# Tuning a minibinder against a Casimicrobium huifangae transporter

The target is a transporter from Casimicrobium huifangae, possibly just one domain of it.

Target sequence: MAWLSANAAAAAEPTETLRNHYNDPFVRVTNAIAACPLPRGPFMTEREAQAEAHPRIERGTTCFMAGKCKEPNAYRYDARIAERAQAAVVDAVRETPALAKSSVWLTVQRRFVFAQGCVGDRRQIAQWEALLRAVPDVEYVSADFAVGSTAKQFQRVPYPVMPTGNAKLP

Starting binder sequence: MLSFEELKKELKRLAQDPKKSFELMKKFMKKQGFKFLDATPMKQPTYILNIYAFASKDYYVKVIVKRRNDGRIDAEVKKYEKPQ

In silico complex, binder last:
């Protein structure tokens, strides 16, 4: 029995919408494992985005302080990193076609690359980490992959999954 | 004075402490002649990254500590040379 009052109906509804509030790059670079759950990626509630506003003001990246890069705000590198990471994946798959037997998403935030998804072979994890660490301006790679190929194997994965019903992503 | 490789090994060991890793790393690096610069958390739904920066007269060190919700901890230690 649903609610019978207007207040109950309104209260039942607002699960906060997840949005990519900071427009962080989020890209799917391989897609061979259909059962692999979609990561939550950079999507967050407005409350979470407000809590991140202060950390998004970079006070001096170590790269900039060391004279190795020209921009102190680490988040401003992310669009270019994402472009170069996509190209690096294309090249790596050409050299090692087995890497395409995966479903991998990349999120780029403050020169960190978060690689999430599913690989068919646990040995691929180190290969993914190495190819992404070689992308210029990448400071850190966090790779969290499930190993497998079927929905049963992915009932629990080592990364946050996009909630069912968040179908309209901005 | 410890080399960067010796610092890296000890920092990775200290990072494994479930409750005191930050304080232990600060104390250790101070003894090695490094000044603490900054600590930045990045919270994720299933883990937290803690990013620590230190400087000596010769170079910078950044320690990135990933603590997963299941208690597993990984650390990466990076060196950045100072400009000439």
């Amino acid at each position: 029995m649903a609610w019978l009052s207007a207040n109950a109906a309104a209260a039942a509804e607002p699960t906060e919408t997840l949005r990519n509030h900071y427009n962080d790059p989020f890209v799917r670079v391989t897609n061979a494992i259909a059962a692999c759950p979609l990561p939550r990626g950079p999507f967050m509630t407005e409350r979470e985005a407000q809590a991140e506003a202060h950390p998004r003001i970079e006070r001096g990246t170590t790269c900039f302080m060391a004279g190795k890069c020209k921009e102190p705000n680490a988040y401003r590198y992310d669009a270019r990193i994402a472009e170069r990471a996509q190209a690096a994946v294309v090249d790596a798959v050409r050299e090692t076609p087995a890497l395409a037997k995966s479903s991998v998403w990349l999120t780029v935030q403050r020169r960190f690359v978060f690689a999430q998804g599913c690989v068919g072979d646990r040995r691929q994890i180190a290969q993914w980490e190495a190819l992404l660490r070689a992308v210029p301006d990448v400071e850190y790679v966090s790779a969290d992959f499930a190993v497998g190929s079927t929905a049963k194997q992915f009932q629990r994965v080592p990364y946050p999954v996009m909630p069912t019903g968040n179908a309209k992503l901005p | 004075m410890l080399s960067f490789e010796e610092l890296k090994k000890e920092l990775k060991r200290l990072a494994q402490d479930p409750k005191k890793s930050f304080e232990l790393m600060k104390k250790f690096m101070k003894k090695q002649g490094f000044k603490f610069l900054d600590a930045t958390p990045m919270k994720q739904p299933t883990y937290i990254l803690n990013i620590y920066a230190f400087a000596s007269k010769d170079y910078y060190v950044k320690v990135i500590v990933k603590r997963r919700n299941d208690g597993r901890i990984d650390a990466e230690v990076k060196k950045y040379e100072k400009p000439q």

All structures and binding outcomes here are computed, reflecting a model's assessment of the interface rather than any measurement.

## 1. R72K and E76Q

Q: The binder's Arg72 has no stable contact with the target, while its Glu76 forms a salt bridge with target Arg133 and rests against Tyr140. Do R72K and E76Q raise, lower or preserve predicted binding?

A: They lower it, so the starting design remains the current lead. Lys72 finds no partner, and Gln76 keeps the tyrosine contact but loses the salt bridge. The missing negative charge is the likely cause.

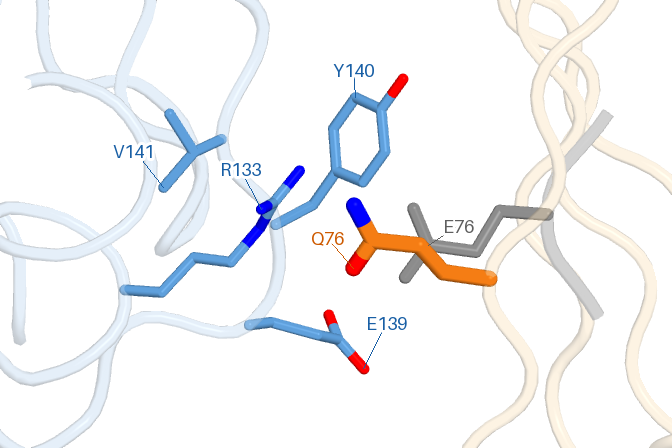
E76Q near target Arg133 and Tyr140, with the old side chain gray, the new one orange and target residues blue. These views use one predicted model apiece and draw its polar contacts as dashes; the text goes by what most predictions agree on, which may be fewer bonds.

## 2. T40D and A53L

Q: Binder Thr40 grazes target Arg110, and binder Ala53 grazes target Thr62. Do T40D and A53L help or hurt modelled binding?

A: They help, and both enter the current lead. Asp40 forms salt bridges with target Arg59 and Arg110, while Leu53 reaches target Met65. Binder Lys78 also gains a salt bridge to target Glu139. An acid suits neighbouring arginines and leucine suits a greasy methionine, so either change could contribute.

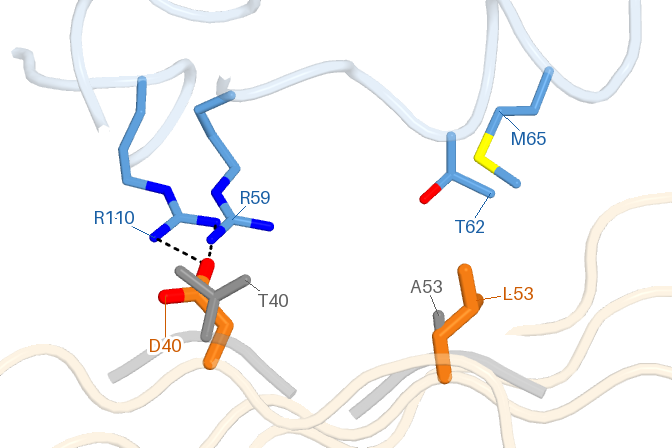
T40D and A53L with target Arg59, Thr62, Met65 and Arg110.

## 3. L49A and K82M

Q: Binder Leu49, on the second strand, nestles against target Phe112, Phe114 and Tyr140. Lys82, in the binder's tail, brushes target Ala66. What do L49A and K82M do to predicted affinity?

A: They lower it sharply and are dropped. The model cannot place this variant reliably, so its contacts are unknown. Alanine is probably too small to cover the aromatic patch as leucine does.

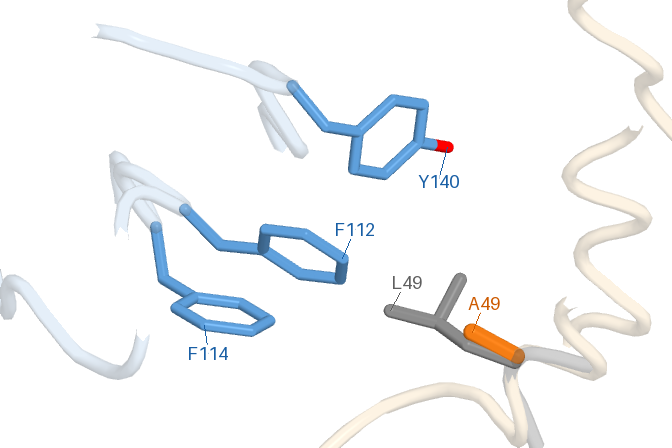
L49A overlaid on the earlier design's pose, beside target Phe112, Phe114 and Tyr140.

## 4. I51T, E76D and Y80F

Q: Binder Ile51 touches target Phe112, Glu76 pairs with target Arg133, and Tyr80 contacts target Thr62 and hydrogen-bonds to Glu139. If the current lead acquires I51T, E76D and Y80F, which way is binding expected to move?

A: Steeply downward, so the lead stands. Asp76 keeps the salt bridge, Thr51 trades its aromatic contact for a hydrogen bond to target Arg110, and Phe80 lacks the hydroxyl that reaches Glu139. Lost packing, the lost hydroxyl or the shorter acid could each matter.

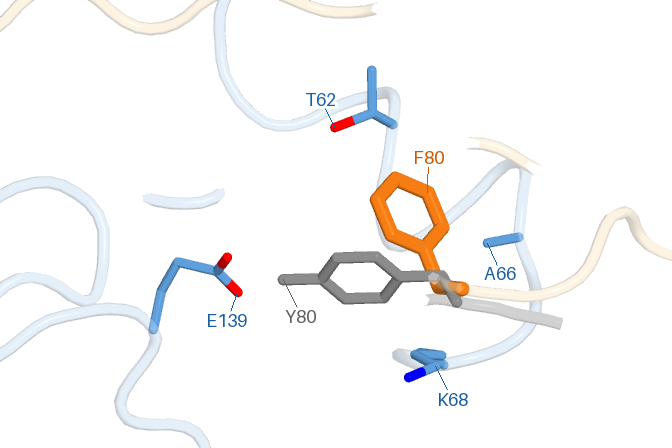
Y80F with target Thr62, Ala66, Lys68 and Glu139.

## 5. S21G, Y47H and R67A

Q: Consider S21G, Y47H and R67A. Binder Ser21 and Arg67 make no lasting target contact, while Tyr47 lies against target Phe114 and hydrogen-bonds to Ser142. Is predicted binding raised, lowered or preserved?

A: It is raised, and all three changes carry forward. His47 only skims target Phe114, Ser142 and Asp144, Gly21 and Ala67 remain uninvolved, and binder Thr46 picks up target Tyr159. These contacts do not readily explain the gain.

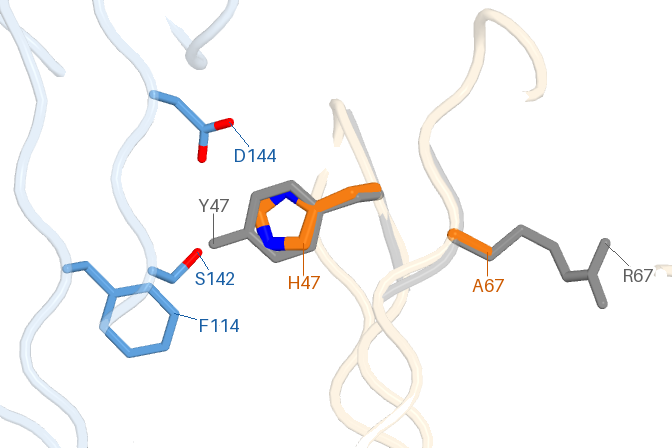
Y47H and R67A with target Phe114, Ser142 and Asp144.

## 6. P45D and E81P

Q: Pro45, in a binder loop, sits against target Arg40 and Pro160. Binder Glu81 lightly touches target Ala66 and Lys68. Do P45D and E81P help or hurt computed binding?

A: Neither, and the current lead stays. Asp45 makes a salt bridge with Arg40 while retaining Pro160, and Pro81 settles against Ala66 and Lys68. The new charge pair may only repay the loss of proline's packing and rigidity.

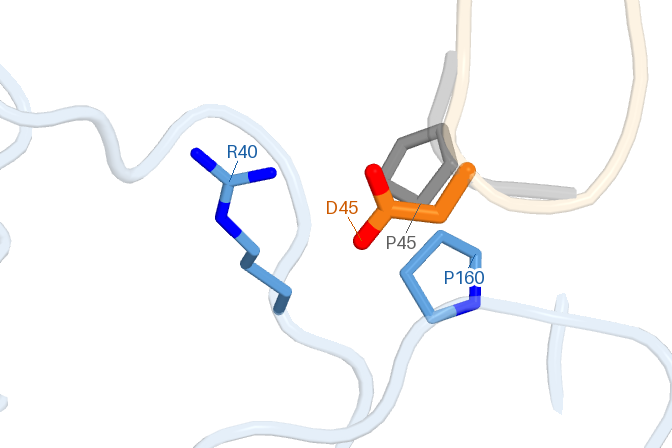
P45D with target Arg40 and Pro160.

## 7. P45I, L49K and L53I

Q: Binder Pro45 contacts target Arg40 and Pro160, Leu49 covers the target's aromatic patch, and Leu53 meets target Met65. What do P45I, L49K and L53I do to modelled affinity?

A: They cut it severely, and none is kept. No trustworthy bound arrangement emerges. Lys49 is the main suspect, since burying a charge in a hydrophobic patch is usually costly.

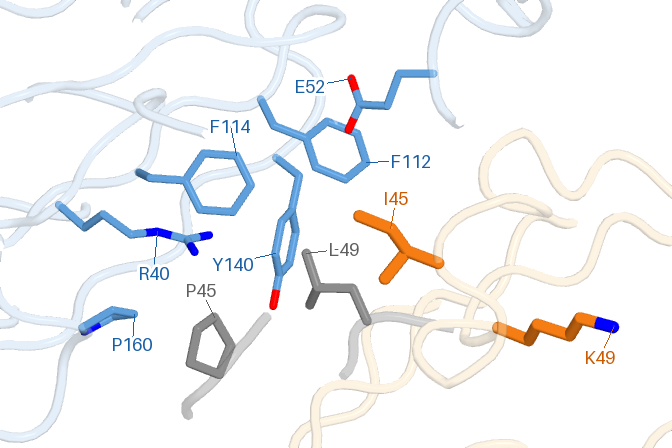
L49K and P45I overlaid on the earlier design's pose, with target Arg40, Phe112, Phe114, Tyr140 and Pro160.

## 8. K62Q and I64D

Q: On the binder's third strand, Lys62 hydrogen-bonds to target Thr62 and pairs with Glu139, while Ile64 leans on target Tyr140. Where would predicted binding go with K62Q and I64D?

A: Far downward, leaving the lead unchanged. The modelled complex is too uncertain to read contacts from. Glutamine cannot form the salt bridge, and aspartate puts a charge where a hydrocarbon meets a ring, so both are plausible liabilities.

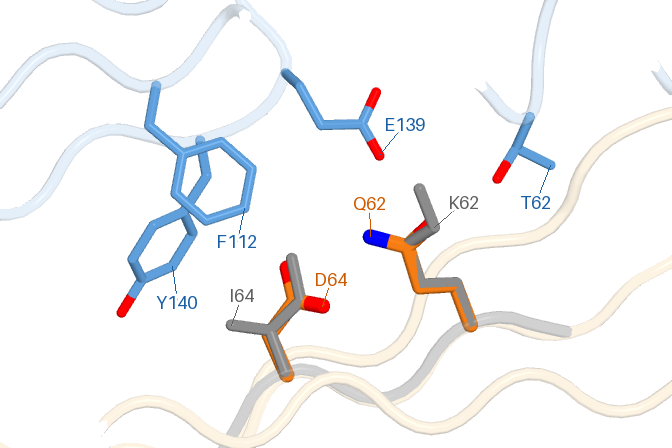
K62Q and I64D overlaid on the earlier design's pose, with target Thr62, Phe112, Glu139 and Tyr140.

## 9. L49Q and L53F

Q: Binder Leu49 touches target Phe112, Phe114 and Tyr140, and binder Leu53 touches target Met65. Do L49Q and L53F raise, lower or preserve expected binding?

A: They lower it greatly and are discarded. The model finds no convincing placement. Bulky Phe53 may contribute, but alanine, lysine and glutamine at position 49 all accompany this same result, suggesting a need for a sizeable hydrophobic residue there.

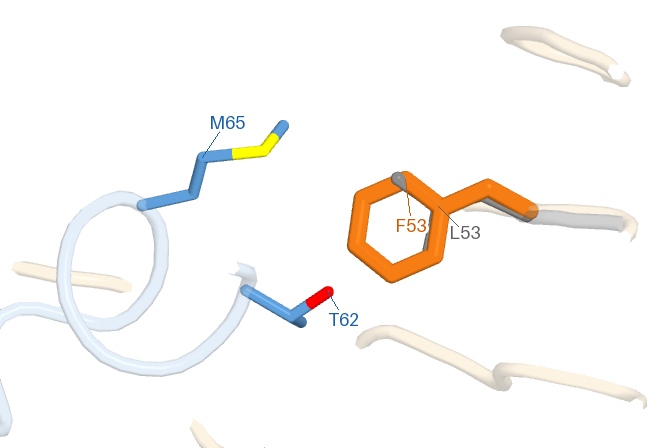
L53F overlaid on the earlier design's pose, near target Thr62 and Met65.

## 10. L37A and K82Q

Q: Binder Leu37 just reaches target Met65, and Lys82 just reaches target Ala66. Do L37A and K82Q help or hurt predicted binding?

A: They hurt, so the current lead holds. Neither new residue keeps a consistent target contact. Such faint contacts explain little, though alanine might also support the binder's first strand less well than leucine.

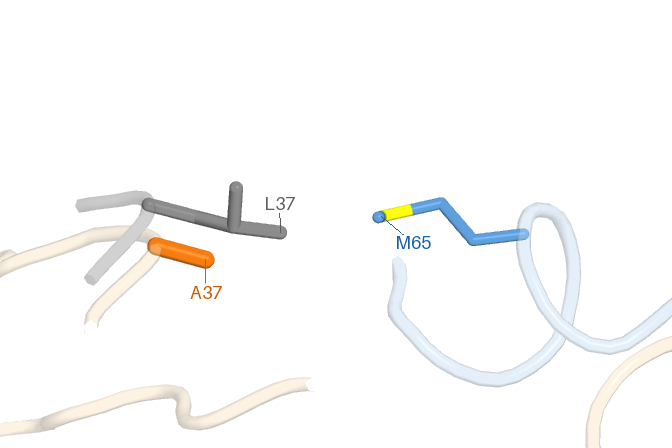
L37A beside target Met65.

## 11. K66R, E76R and P83L

Q: Binder Lys66 hydrogen-bonds to target Ser142 and pairs with Asp144, Glu76 pairs with target Arg133, and Pro83 rests on target Ala66. What do K66R, E76R and P83L do to computed affinity?

A: They reduce it heavily and are left behind. Arg66 preserves lysine's interactions, and Leu83 touches target Gly67 and makes a backbone hydrogen bond with Ala66. Arg76, however, puts a positive charge beside Arg133. Turning attraction into repulsion is the likeliest cause.

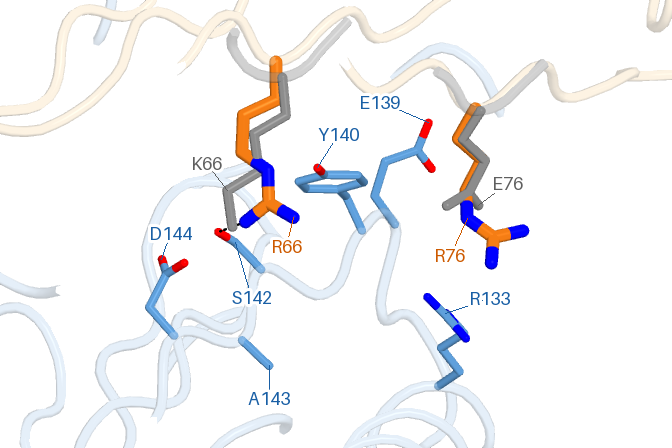
K66R and E76R with target Arg133, Tyr140, Ser142 and Asp144.

## 12. P45D and L53A

Q: Binder Pro45 lies against target Arg40 and Pro160, and Leu53 against target Met65. If the current lead takes on P45D and L53A, which way does predicted binding move?

A: It stays roughly flat, and neither change is adopted. Asp45 again pairs with Arg40, Ala53 loses Met65, and binder Lys78 loses its salt bridge. Unless the changes offset each other, Leu53 seems dispensable, hinting that Asp40 matters more in variant 2.

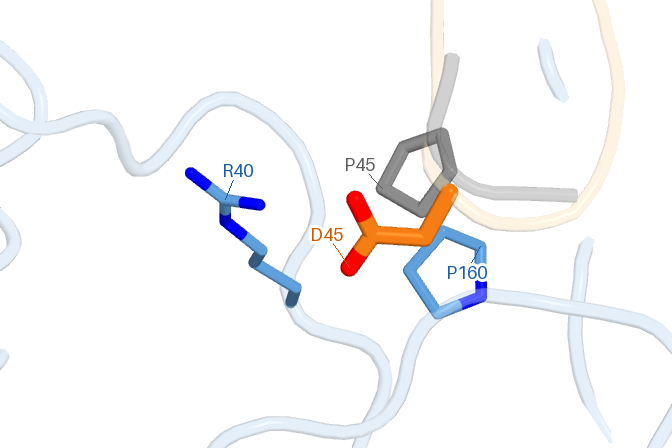
P45D beside target Arg40 and Pro160.

## 13. R68K and E76V

Q: Consider R68K and E76V. Binder Arg68 forms a salt bridge with target Asp144, as Glu76 does with target Arg133. Is modelled binding raised, lowered or preserved?

A: It is lowered substantially, and the lead stays. Both bridges disappear, although Val76 still touches target Tyr140 and binder Asp74 gains a hydrogen bond to it. Lysine may lack arginine's reach, and valine has no charge to offer.

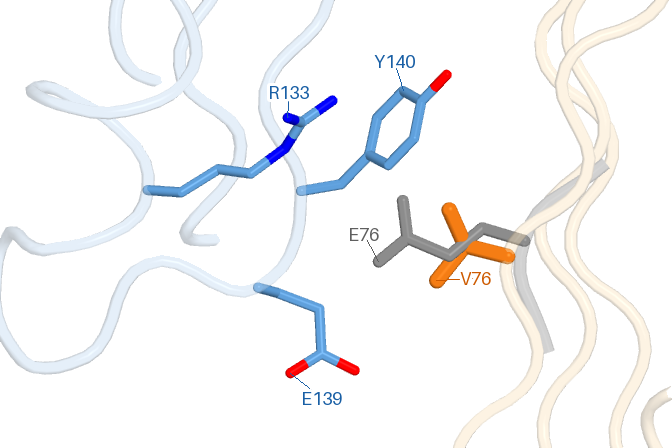
E76V with target Arg133, Glu139 and Tyr140.

## 14. D40N, R68L and E76M

Q: Binder Asp40 pairs with target Arg59 and Arg110, Arg68 with target Asp144, and Glu76 with target Arg133. Do D40N, R68L and E76M help or hurt predicted binding?

A: They hurt badly and are not retained. Asn40 merely brushes Arg110, Leu68 loses contact, and Met76 keeps only target Tyr140. New contacts elsewhere, with target Phe114 and Pro158, apparently cannot make up for the lost salt bridges.

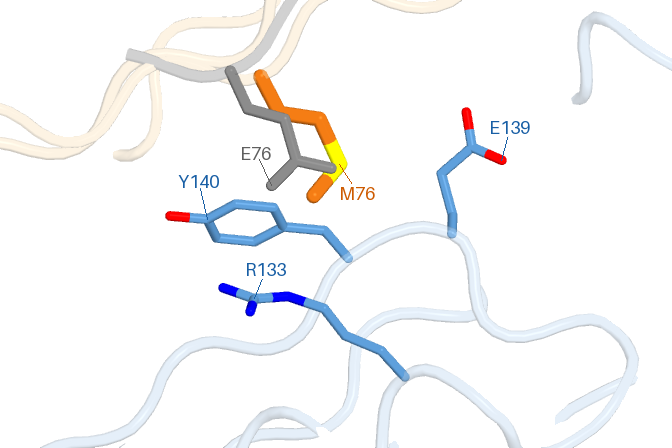
E76M with target Arg133, Glu139 and Tyr140.

## 15. Q44P, K66F and P83Y

Q: Binder Gln44 grazes target Arg40, Lys66 engages target Ser142 and Asp144, and Pro83 touches target Ala66. What do Q44P, K66F and P83Y do to expected affinity?

A: They lower it sharply, so the lead is unchanged. The binder shifts position, with Pro44 on target Phe114, Phe66 on target Tyr140, and Tyr83 on target Ala66 and Gly67. Losing lysine's polar interactions may outweigh that packing, and proline could also distort the first strand.

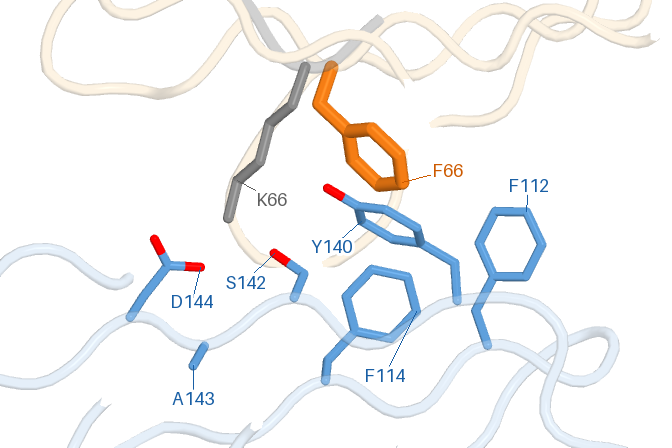
K66F with target Phe112, Phe114, Tyr140, Ser142 and Asp144.

## 16. I64L and E76M

Q: Binder Ile64 and Glu76 both contact target Tyr140, and Glu76 also pairs with target Arg133. Which direction would computed binding take with I64L and E76M?

A: Strongly downward, and both are dropped. Leu64 adds target Phe112 and both residues retain Tyr140, but the salt bridge is gone. That loss is again the likely problem, though leucine may also suit the strand less well than isoleucine.

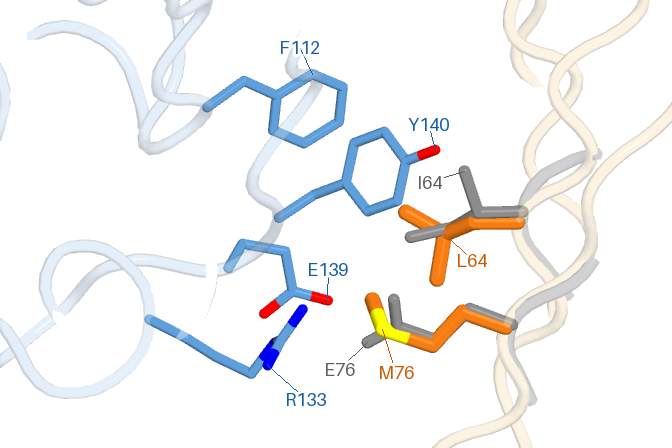
E76M and I64L with target Phe112, Arg133, Glu139 and Tyr140.

## 17. Q44F and K78H

Q: Binder Gln44 lightly touches target Arg40, while Lys78 meets target Glu139 through packing, a salt bridge and a hydrogen bond to its backbone. Do Q44F and K78H raise, lower or preserve predicted binding?

A: They raise it greatly, and both join the current lead. Phe44 lies against target Phe114, His78 keeps only the packing with Glu139, and the backbone of binder Pro41 gains a hydrogen bond to target Arg59. Fuller coverage of the aromatic patch is a plausible reason, but neither change is tested alone.

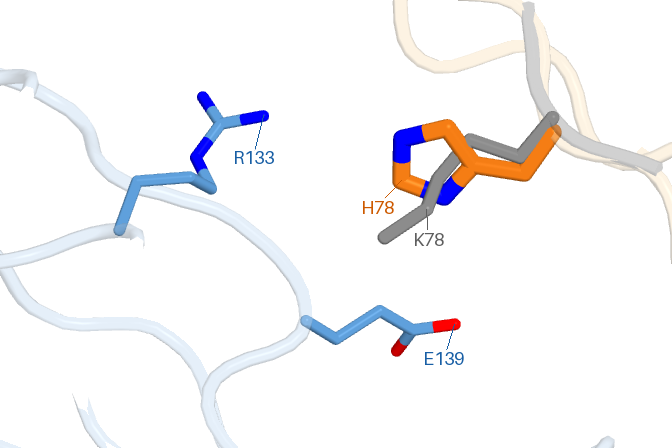
K78H with target Arg133 and Glu139.

## 18. P41A and P83E

Q: Binder Pro41 hydrogen-bonds through its backbone to target Arg59, and Pro83 rests on target Ala66. Do P41A and P83E help or hurt modelled binding?

A: Neither, so the lead stands. Ala41 keeps the hydrogen bond, while Glu83 touches target Gly67 and bonds backbone to backbone with Ala66. These bonds need no particular side chain, which may explain the tolerance.

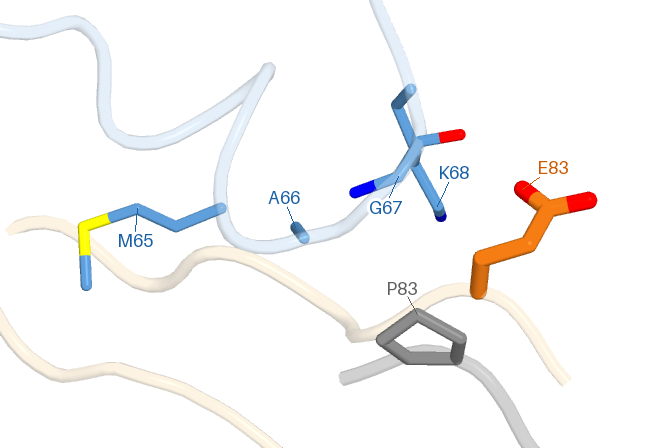
P83E with target Met65, Ala66, Gly67 and Lys68.

## What this target wants from a binder

The best design is variant 17, predicted to bind far better than the start. It carries S21G, T40D, Q44F, Y47H, A53L, R67A and K78H.

Final binder sequence: MLSFEELKKELKRLAQDPKKGFELMKKFMKKQGFKFLDADPMKFPTHILNIYLFASKDYYVKVIVKARNDGRIDAEVHKYEKPQ

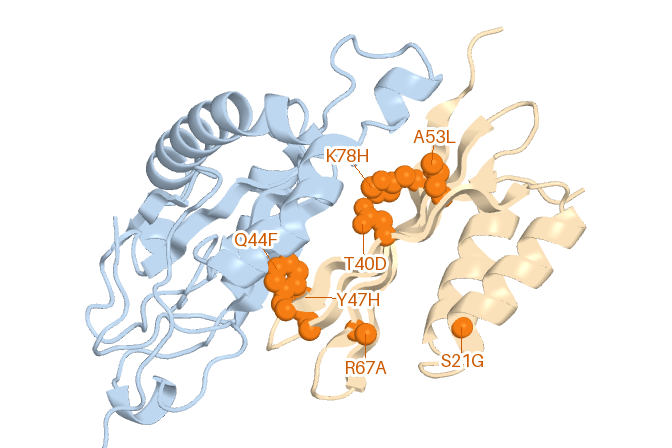
The final complex, with the target pale blue, the binder pale orange and side chains that differ from the start as orange spheres.

The predictions favor hydrophobic cover for the target's Phe112, Phe114 and Tyr140. Binder Leu49 touches the whole patch, supported by Met42, Ile51, Ile64 and the aromatic Phe44.

Around that patch, they favor matched charges. Acids at binder positions 40 and 76 face the target's arginines, with Asp40 at Arg59 and Arg110, and Glu76 at Arg133. Binder Lys62 meets target Glu139, as does the hydroxyl of binder Tyr80, while binder Lys66 and Arg68 meet target Asp144. Not every salt bridge counts equally: variants adding one at position 45 gain nothing overall, and the best design gives one up at 78. Binder positions 41, 45, 53, 81 and 83 tolerate at least some substitutions.

Because changes come in groups, these individual roles are inferences. Still, the predictions argue against small or polar residues at 49, a neutral or positive residue at 76, and trading the polar interactions at 40, 66 and 68 for extra packing. They favor extending the hydrophobic contact while keeping those charged partners in place.